Designing a nanobody against holo-[acyl-carrier-protein] synthase

The starting design is a nanobody that sits across helices and loops of holo-[acyl-carrier-protein] synthase from Chlamydiota. Nothing here is measured: all structures and outcomes are computed predictions.

Target: MIRGLGIDIIEVARINKVLEGENGRSFLERVFTSTESDYCRRHRSSAKHFAGRWAAKEAIAKALGTGLREEINWTDIEILNDDQGKPYVILSGRLNQKFENPNIMISISHCDTHASAVAIWTT

Starting binder: EVQLVESGGGLVQPGGSLTLSCAASGFTVGDYNMAWYRQAPGKKRELVAGINLVETTYYMDSVKGRFTISRDNAKNSVYLQMNSLRAEDTAVYYCARVGLGGMGFSDDADSWGQGTLVTVSS

This is the structural model for those sequences.
């Protein structure tokens, strides 16, 4: 049963601008886990992969129906890759408790200029 | 030293408009999450609108479509355009710098302005 659906799209240039700014290191540390950052940095176009994960986290938050005042941190949502390179989601213990161990499916796509993601919350 | 100074508050009739400004110093507004909060007499301070590092904006439901948050990096300032004002919008409005870790501005603000009073009254 589908409980929620979320989609997000973001310009890669917006992510790249933040990465290049004076707060770029703090941005990486606050938004992405070290595992996520390590994966993204292995690619020549790392900004696309960071943008994809940003979009995926936004899409997941939308699918869960979280509002402006919900206490959800970026690192409560971790986007990893399996041995085949397929992205999958790990949620923090706090989010798993709050949403009763939600099953979240995602898909991420990007081109040179944009990244997008879709998230489906199922039971 | 981080400082935030709000201005633009005042008395306005229902249906009117105001633009609030927040001048920042000691940091670059474009590198942080920024937000407007408000506090009415006898009520808890509440998040009104936010703008994150990638310029995604968030609004509380009651102001959506009426208020617009924006940022001008050249002036190191944040704005709140308030249209179609209602009596329930009466409050002291605060500009805040919000932590980077929260998706929906869930991190506590780490810096606040002194506030500017908005009164919507006939």
């Amino acid at each position: 049963m589908i409980r929620g659906l979320g989609i997000d799209i973001i310009e890669v240039a917006r992510i790249n601008k933040v990465l290049e700014g004076e707060n770029g290191r703090s941005f990486l540390e606050r938004v992405f886990t070290s595992t996520e950052s390590d994966y993204c940095r292995r690619h020549r176009s790392s900004a696309k992969h960071f943008a994809g994960r940003w979009a995926a986290k936004e899409a997941i938050a939308k699918a869960l129906g979280t509002g402006l005042r919900e206490e959800i941190n970026w690192t409560d949502i971790e986007i990893l890759n399996d041995d085949q390179g397929k992205p999958y989601v790990i949620l923090s213990g706090r989010l798993n408790q709050k949403f009763e161990n939600p099953n979240i499916m995602i898909s991420i796509s990007h081109c040179d200029t944009h990244a997008s993601a879709v998230a489906i919350w199922t039971t | 030293e981080v400082q935030l100074v709000e201005s633009g508050g005042g008395l306005v009739q229902p249906g009117g408009s105001l633009t609030l400004s927040c001048a920042a110093s000691g940091f670059t507004v474009g590198d942080y999450n920024m937000a407007w909060y408000r506090q009415a007499p006898g009520k808890k301070r509440e998040l009104v609108a936010g703008i994150n590092l990638v310029e995604t904006t968030y609004y509380m439901d009651s102001v959506k479509g009426r208020f617009t948050i924006s940022r001008d990096n050249a002036k190191n300032s944040v704005y709140l355009q308030m249209n179609s004002l209602r009596a329930e919008d009466t409050a002291v409005y605060y500009c805040a710098r919000v932590g980077l870790g929260g998706m929906g501005f869930s991190d506590d603000a780490d810096s606040w302005g002194q506030g500017t009073l908005v009164t919507v009254s006939s």

Numbering runs sequentially along each chain. The binder's CDR1 loop meets target Glu22 and Asn23, CDR2 covers a hydrophobic patch around target Phe27 and Trp54, and CDR3 follows the target from Leu68 to Trp74. Mutated residues always belong to the binder, and their contact partners to the target. The parent is the best design so far.

1. What happens with Gly101 to Ala and Ser106 to Lys in CDR3? Gly101 shares a backbone hydrogen bond with Trp74, and Ser106 rests against Glu71. Predicted binding is essentially unchanged, and the parent stays. Ala101 keeps the bond and Lys106 forms a salt bridge with Glu71, perhaps offset by binder Asp31 losing its backbone bond to Asn23.

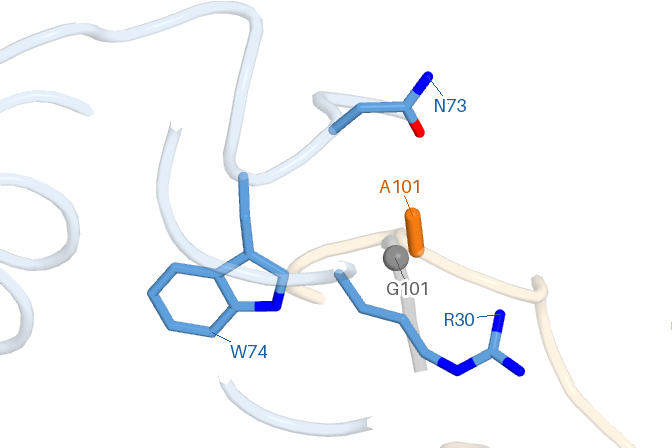
Gly101 (old, gray) to Ala (new, orange), with target Arg30, Asn73 and Trp74 in blue. Throughout, dashed lines are the polar contacts of just the one model drawn; only those that persist from model to model count as bonds in the text.

2. How do Leu53 to Tyr and Tyr59 to His fare in CDR2? Leu53 lies against Val18 and Phe27, while Tyr59 only grazes Leu68. The pair is predicted to be severely damaging. The binder cannot be placed reliably, so contacts cannot show which mutation is responsible.

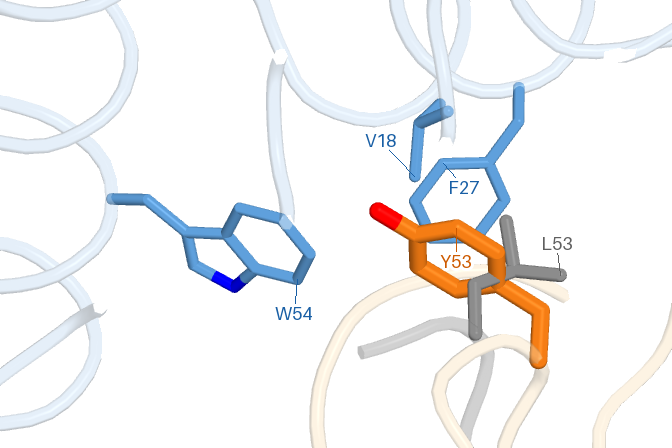
Leu53 to Tyr, with target Val18, Phe27 and Trp54.

3. What does Gly102 to Met do in CDR3? The glycine's backbone hydrogen bonds to Trp74. Predicted binding is reduced. The binder moves, and Met102 contacts Lys57, Glu58, Ala61, Ile72 and Trp74. Binder Met103 touches most of these in the parent, so the methionines may compete for space.

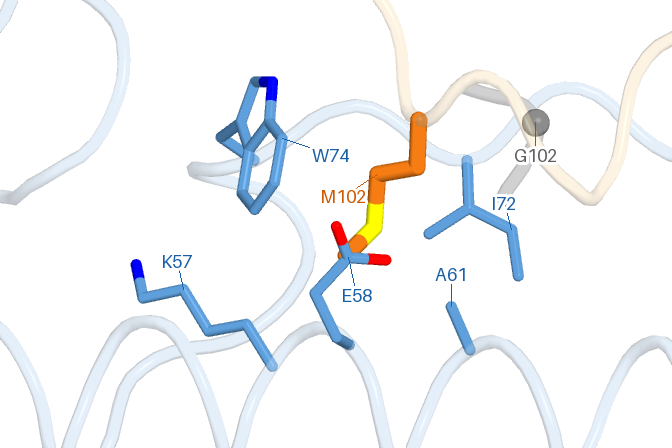
Gly102 to Met, parent overlaid on the new pose, with target Lys57, Ile72 and Trp74.

4. What follows from Phe105 to Ile in CDR3? The ring leans on Leu68. This design is expected to be a weaker binder. Ile105 gains a backbone bond with Leu68 and binder Asp107 a salt bridge with Arg69, but binder Gly101 loses its bond to Trp74. The ring may help seat the whole loop.

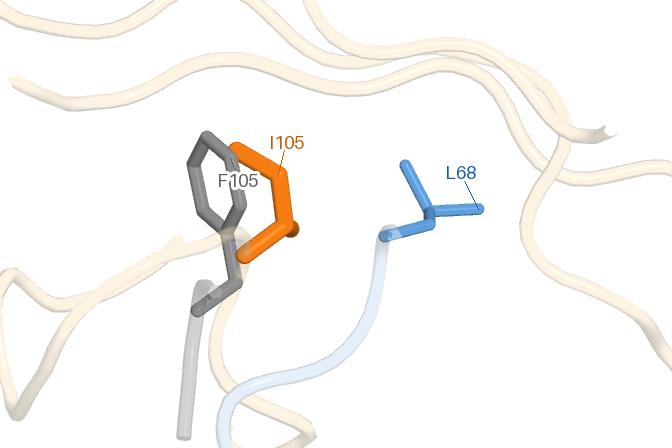
Phe105 to Ile, with target Leu68.

5. How does Glu55 to Thr affect CDR2? The glutamate only brushes Arg14. The mutation is predicted to be tolerated, without gain, and is not kept. Thr55 hydrogen bonds to Arg14 while binder Gly102 loses its bond to Trp74, possibly an even trade.

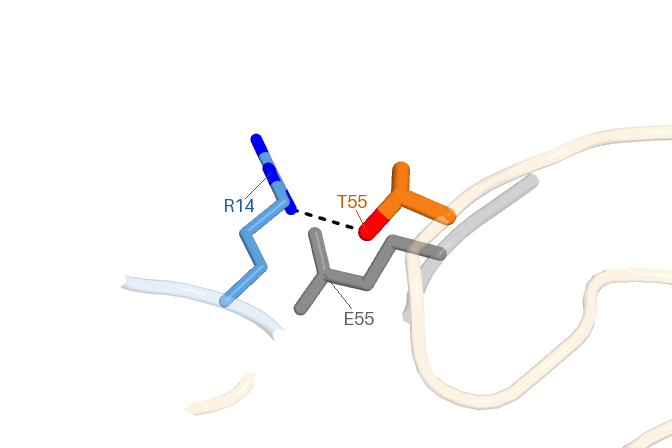
Glu55 to Thr, with target Arg14.

6. What about Leu53 to Phe alone? Leucine's partners are the hydrophobic Val18 and Phe27. The design is far less likely to bind, by the model, and has no dependable placement. Phenylalanine is also hydrophobic, so the trouble is probably its larger, flat shape.

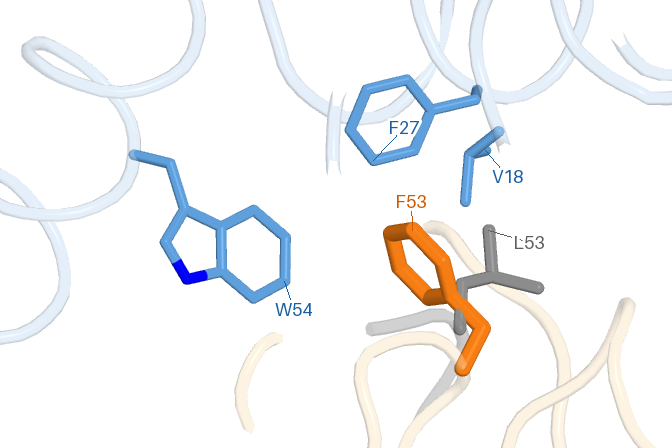
Leu53 to Phe, with target Val18, Phe27 and Trp54.

7. What comes of Tyr32 to Gln in CDR1? The tyrosine rests on Asn23. Predicted binding is about the same, and the parent stands. Gln32 scarcely reaches Asn23, suggesting that this contact contributes little here.

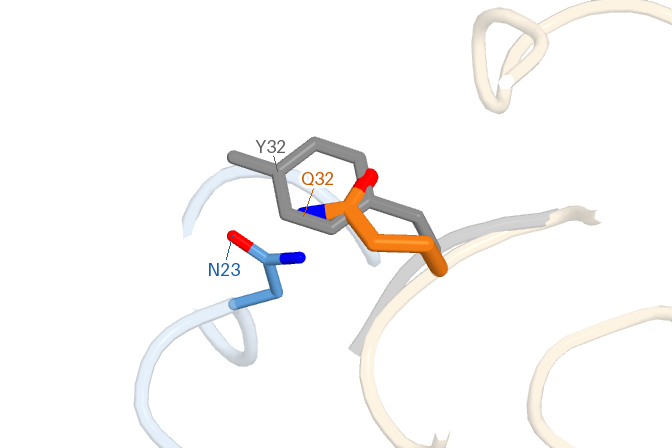
Tyr32 to Gln, with target Asn23.

8. How does Leu53 to Thr fare? A smaller, polar residue replaces the leucine against Val18 and Phe27. This is predicted to diminish binding sharply, and no trustworthy pose emerges. Taken with the aromatic replacements, it suggests that the patch needs both leucine's shape and its hydrophobicity.

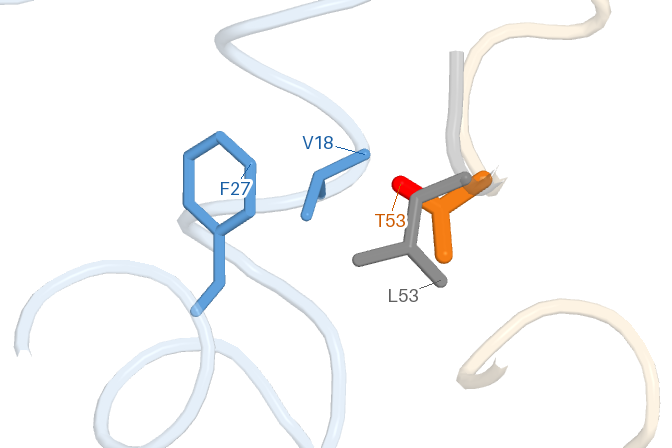
Leu53 to Thr, overlaid on the parent's pose, with target Val18 and Phe27.

9. What does Asp31 to Gln do in CDR1? The aspartate touches Asn23 and Glu22, another acid. The mutation is predicted to be advantageous, and this design becomes the parent. Gln31 hydrogen bonds to the backbones of Lys17, Glu22 and Asn23, and binder Glu55 gains a salt bridge with Arg14. The neutral amide likely removes repulsion while supplying hydrogen bond donors.

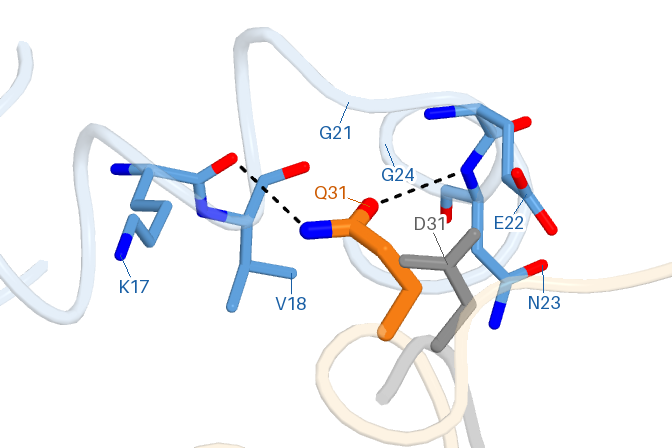
Asp31 to Gln, with target Lys17, Gly21, Glu22 and Asn23.

10. What happens with Phe27 to Tyr and Tyr32 to Arg in CDR1? Binder Phe27 skims Glu22, while Tyr32 now hydrogen bonds to Glu22 and touches Asn23. Predicted binding is greatly reduced. The binder repositions, Tyr27 finds no lasting partner, and Arg32 lies near Arg30. Repulsion between the arginines is plausible, though neither mutation is tested alone.

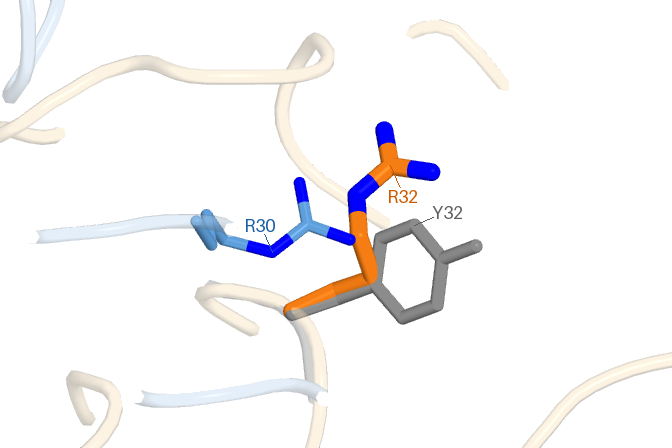
Tyr32 to Arg, parent overlaid on the new pose, with target Arg30.

11. How does Gly102 to Met behave in this parent? Here the glycine makes only faint contact with Ile72, Asn73 and Trp74. The design is expected to be a much weaker binder. Met102 again enters the site around Ala61, the binder moves, and its Thr28 loses hydrogen bonds to Glu22. Bulk here seems to disturb even distant contacts.

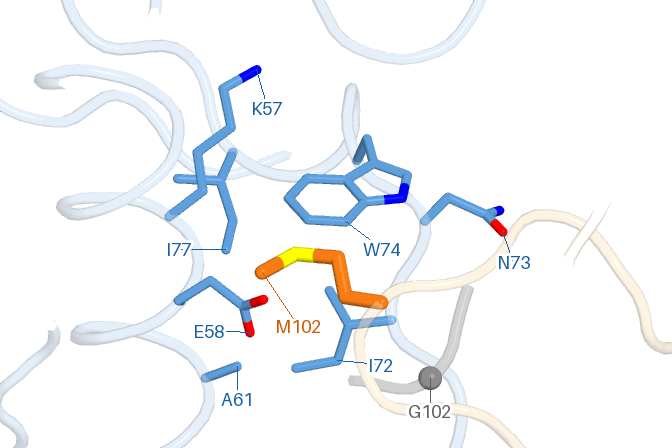
Gly102 to Met, parent overlaid on the new pose, with target Ala61, Ile72 and Trp74.

12. What follows from Leu100 to Glu in CDR3? The leucine contacts Ser26, Phe27 and Arg30, and its backbone bonds to Trp74. The mutation is predicted to boost binding and is carried forward. Glu100 forms a salt bridge with Arg30, and the binder resettles, its Gln31 bonding to Asn23 and Arg30 as its Thr28 releases Glu22. Pairing opposite charges probably outweighs the lost contacts.

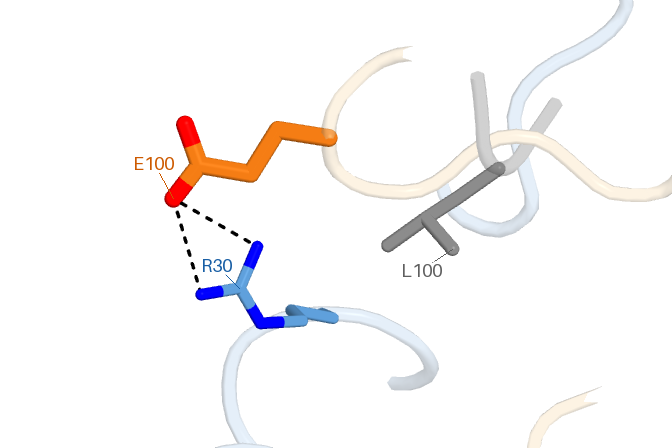
Leu100 to Glu, parent overlaid on the new pose, with target Arg30.

13. What about Tyr58 to Phe in CDR2 with Met103 to Phe in CDR3? Tyr58 touches Leu68, and Met103 nestles among Lys57, Glu58, Ala61, Ile72, Asn73 and Trp74. Together they are predicted to be highly damaging. Both new residues keep most of those partners, although binder Tyr32 loses its hold on Arg30. The contacts do not readily explain so large a drop; a rigid ring may fit less well than flexible methionine.

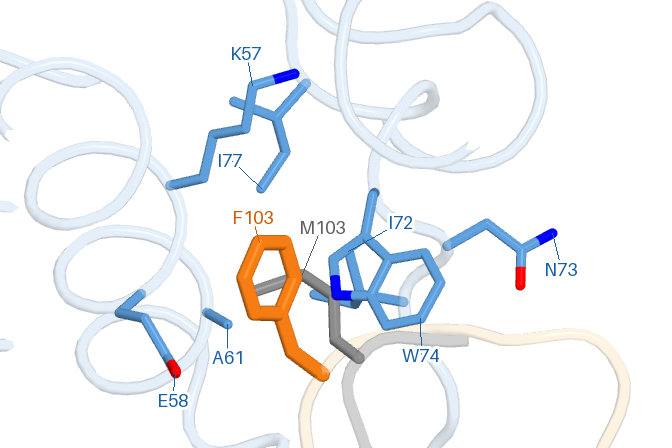
Met103 to Phe, with target Lys57, Ala61, Ile72 and Trp74.

14. How do Tyr58 to Arg and Glu100 to Asp fare? Tyr58 sits against Leu68, and Glu100 both lies along Arg30 and pairs with its charge. The design is less likely to bind, by the model. Arg58 still touches Leu68 but approaches the positive Lys62, while the shorter Asp100 keeps the salt bridge without the packing. Either could account for the loss.

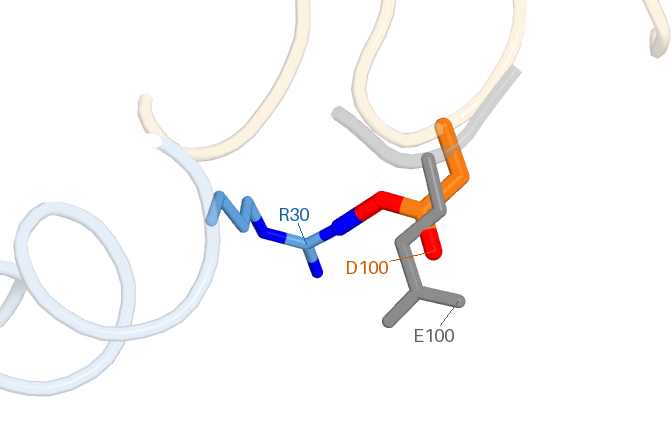
Glu100 to Asp, with target Arg30.

15. What comes of Val54 to Ile in CDR2 with Gly102 to Ser in CDR3? Val54 contacts target Phe27 and Trp54, and the Gly102 backbone bonds to Trp74. Predicted binding is improved, and both mutations are kept. Ile54 adds Ile10, Ile15 and Val18 as partners, plus a backbone bond to Arg14, while Ser102 preserves the Trp74 bond. Fuller hydrophobic packing is a likely reason, but the two effects cannot be separated.

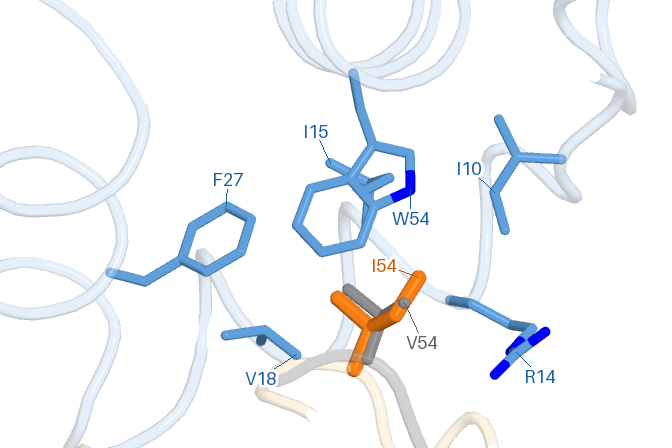
Val54 to Ile, with target Ile10, Ile15, Val18, Phe27 and Trp54.

16. What does Thr28 to Ser do in CDR1? The threonine now only grazes Asn23. Predicted binding is effectively unchanged, so the parent remains. Ser28 is just as peripheral, suggesting that the methyl group matters little.

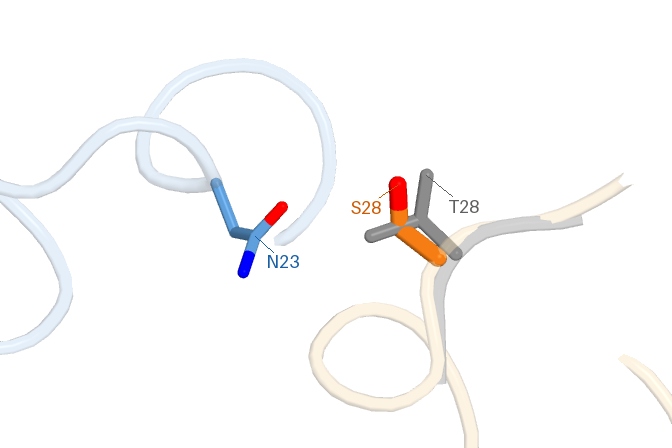
Thr28 to Ser, with target Asn23.

The best overall is design 15, which carries Asp31 to Gln, Val54 to Ile, Leu100 to Glu and Gly102 to Ser. Its interface is modelled with confidence, and it is expected to be a much stronger binder than the starting design.

Final binder: EVQLVESGGGLVQPGGSLTLSCAASGFTVGQYNMAWYRQAPGKKRELVAGINLIETTYYMDSVKGRFTISRDNAKNSVYLQMNSLRAEDTAVYYCARVGEGSMGFSDDADSWGQGTLVTVSS

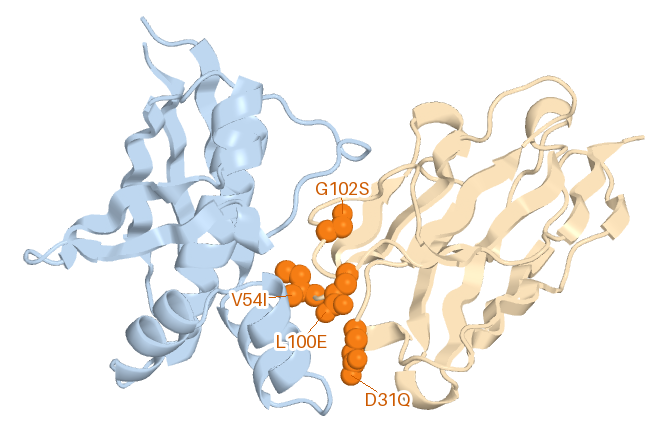
The final complex, with the target pale blue, the binder pale orange and the mutated side chains as orange spheres.

The predictions favor aliphatic side chains on the target's hydrophobic patch: leucine at binder position 53 and isoleucine at 54, the latter tested only alongside Ser102. Around target Asn23 and Arg30, they favor a neutral amide at 31 and glutamate at 100, with binder Tyr32 also holding Arg30. The rest of CDR3 does best with small residues at 101 and 102 for backbone bonds to Trp74, methionine at 103, and an aromatic ring at 105 against Leu68. They argue against rings or threonine at 53, methionine at 102 and isoleucine at 105. Paired mutations also suggest, less firmly, avoiding a ring at 103 and positive charges near target Arg30 or Lys62.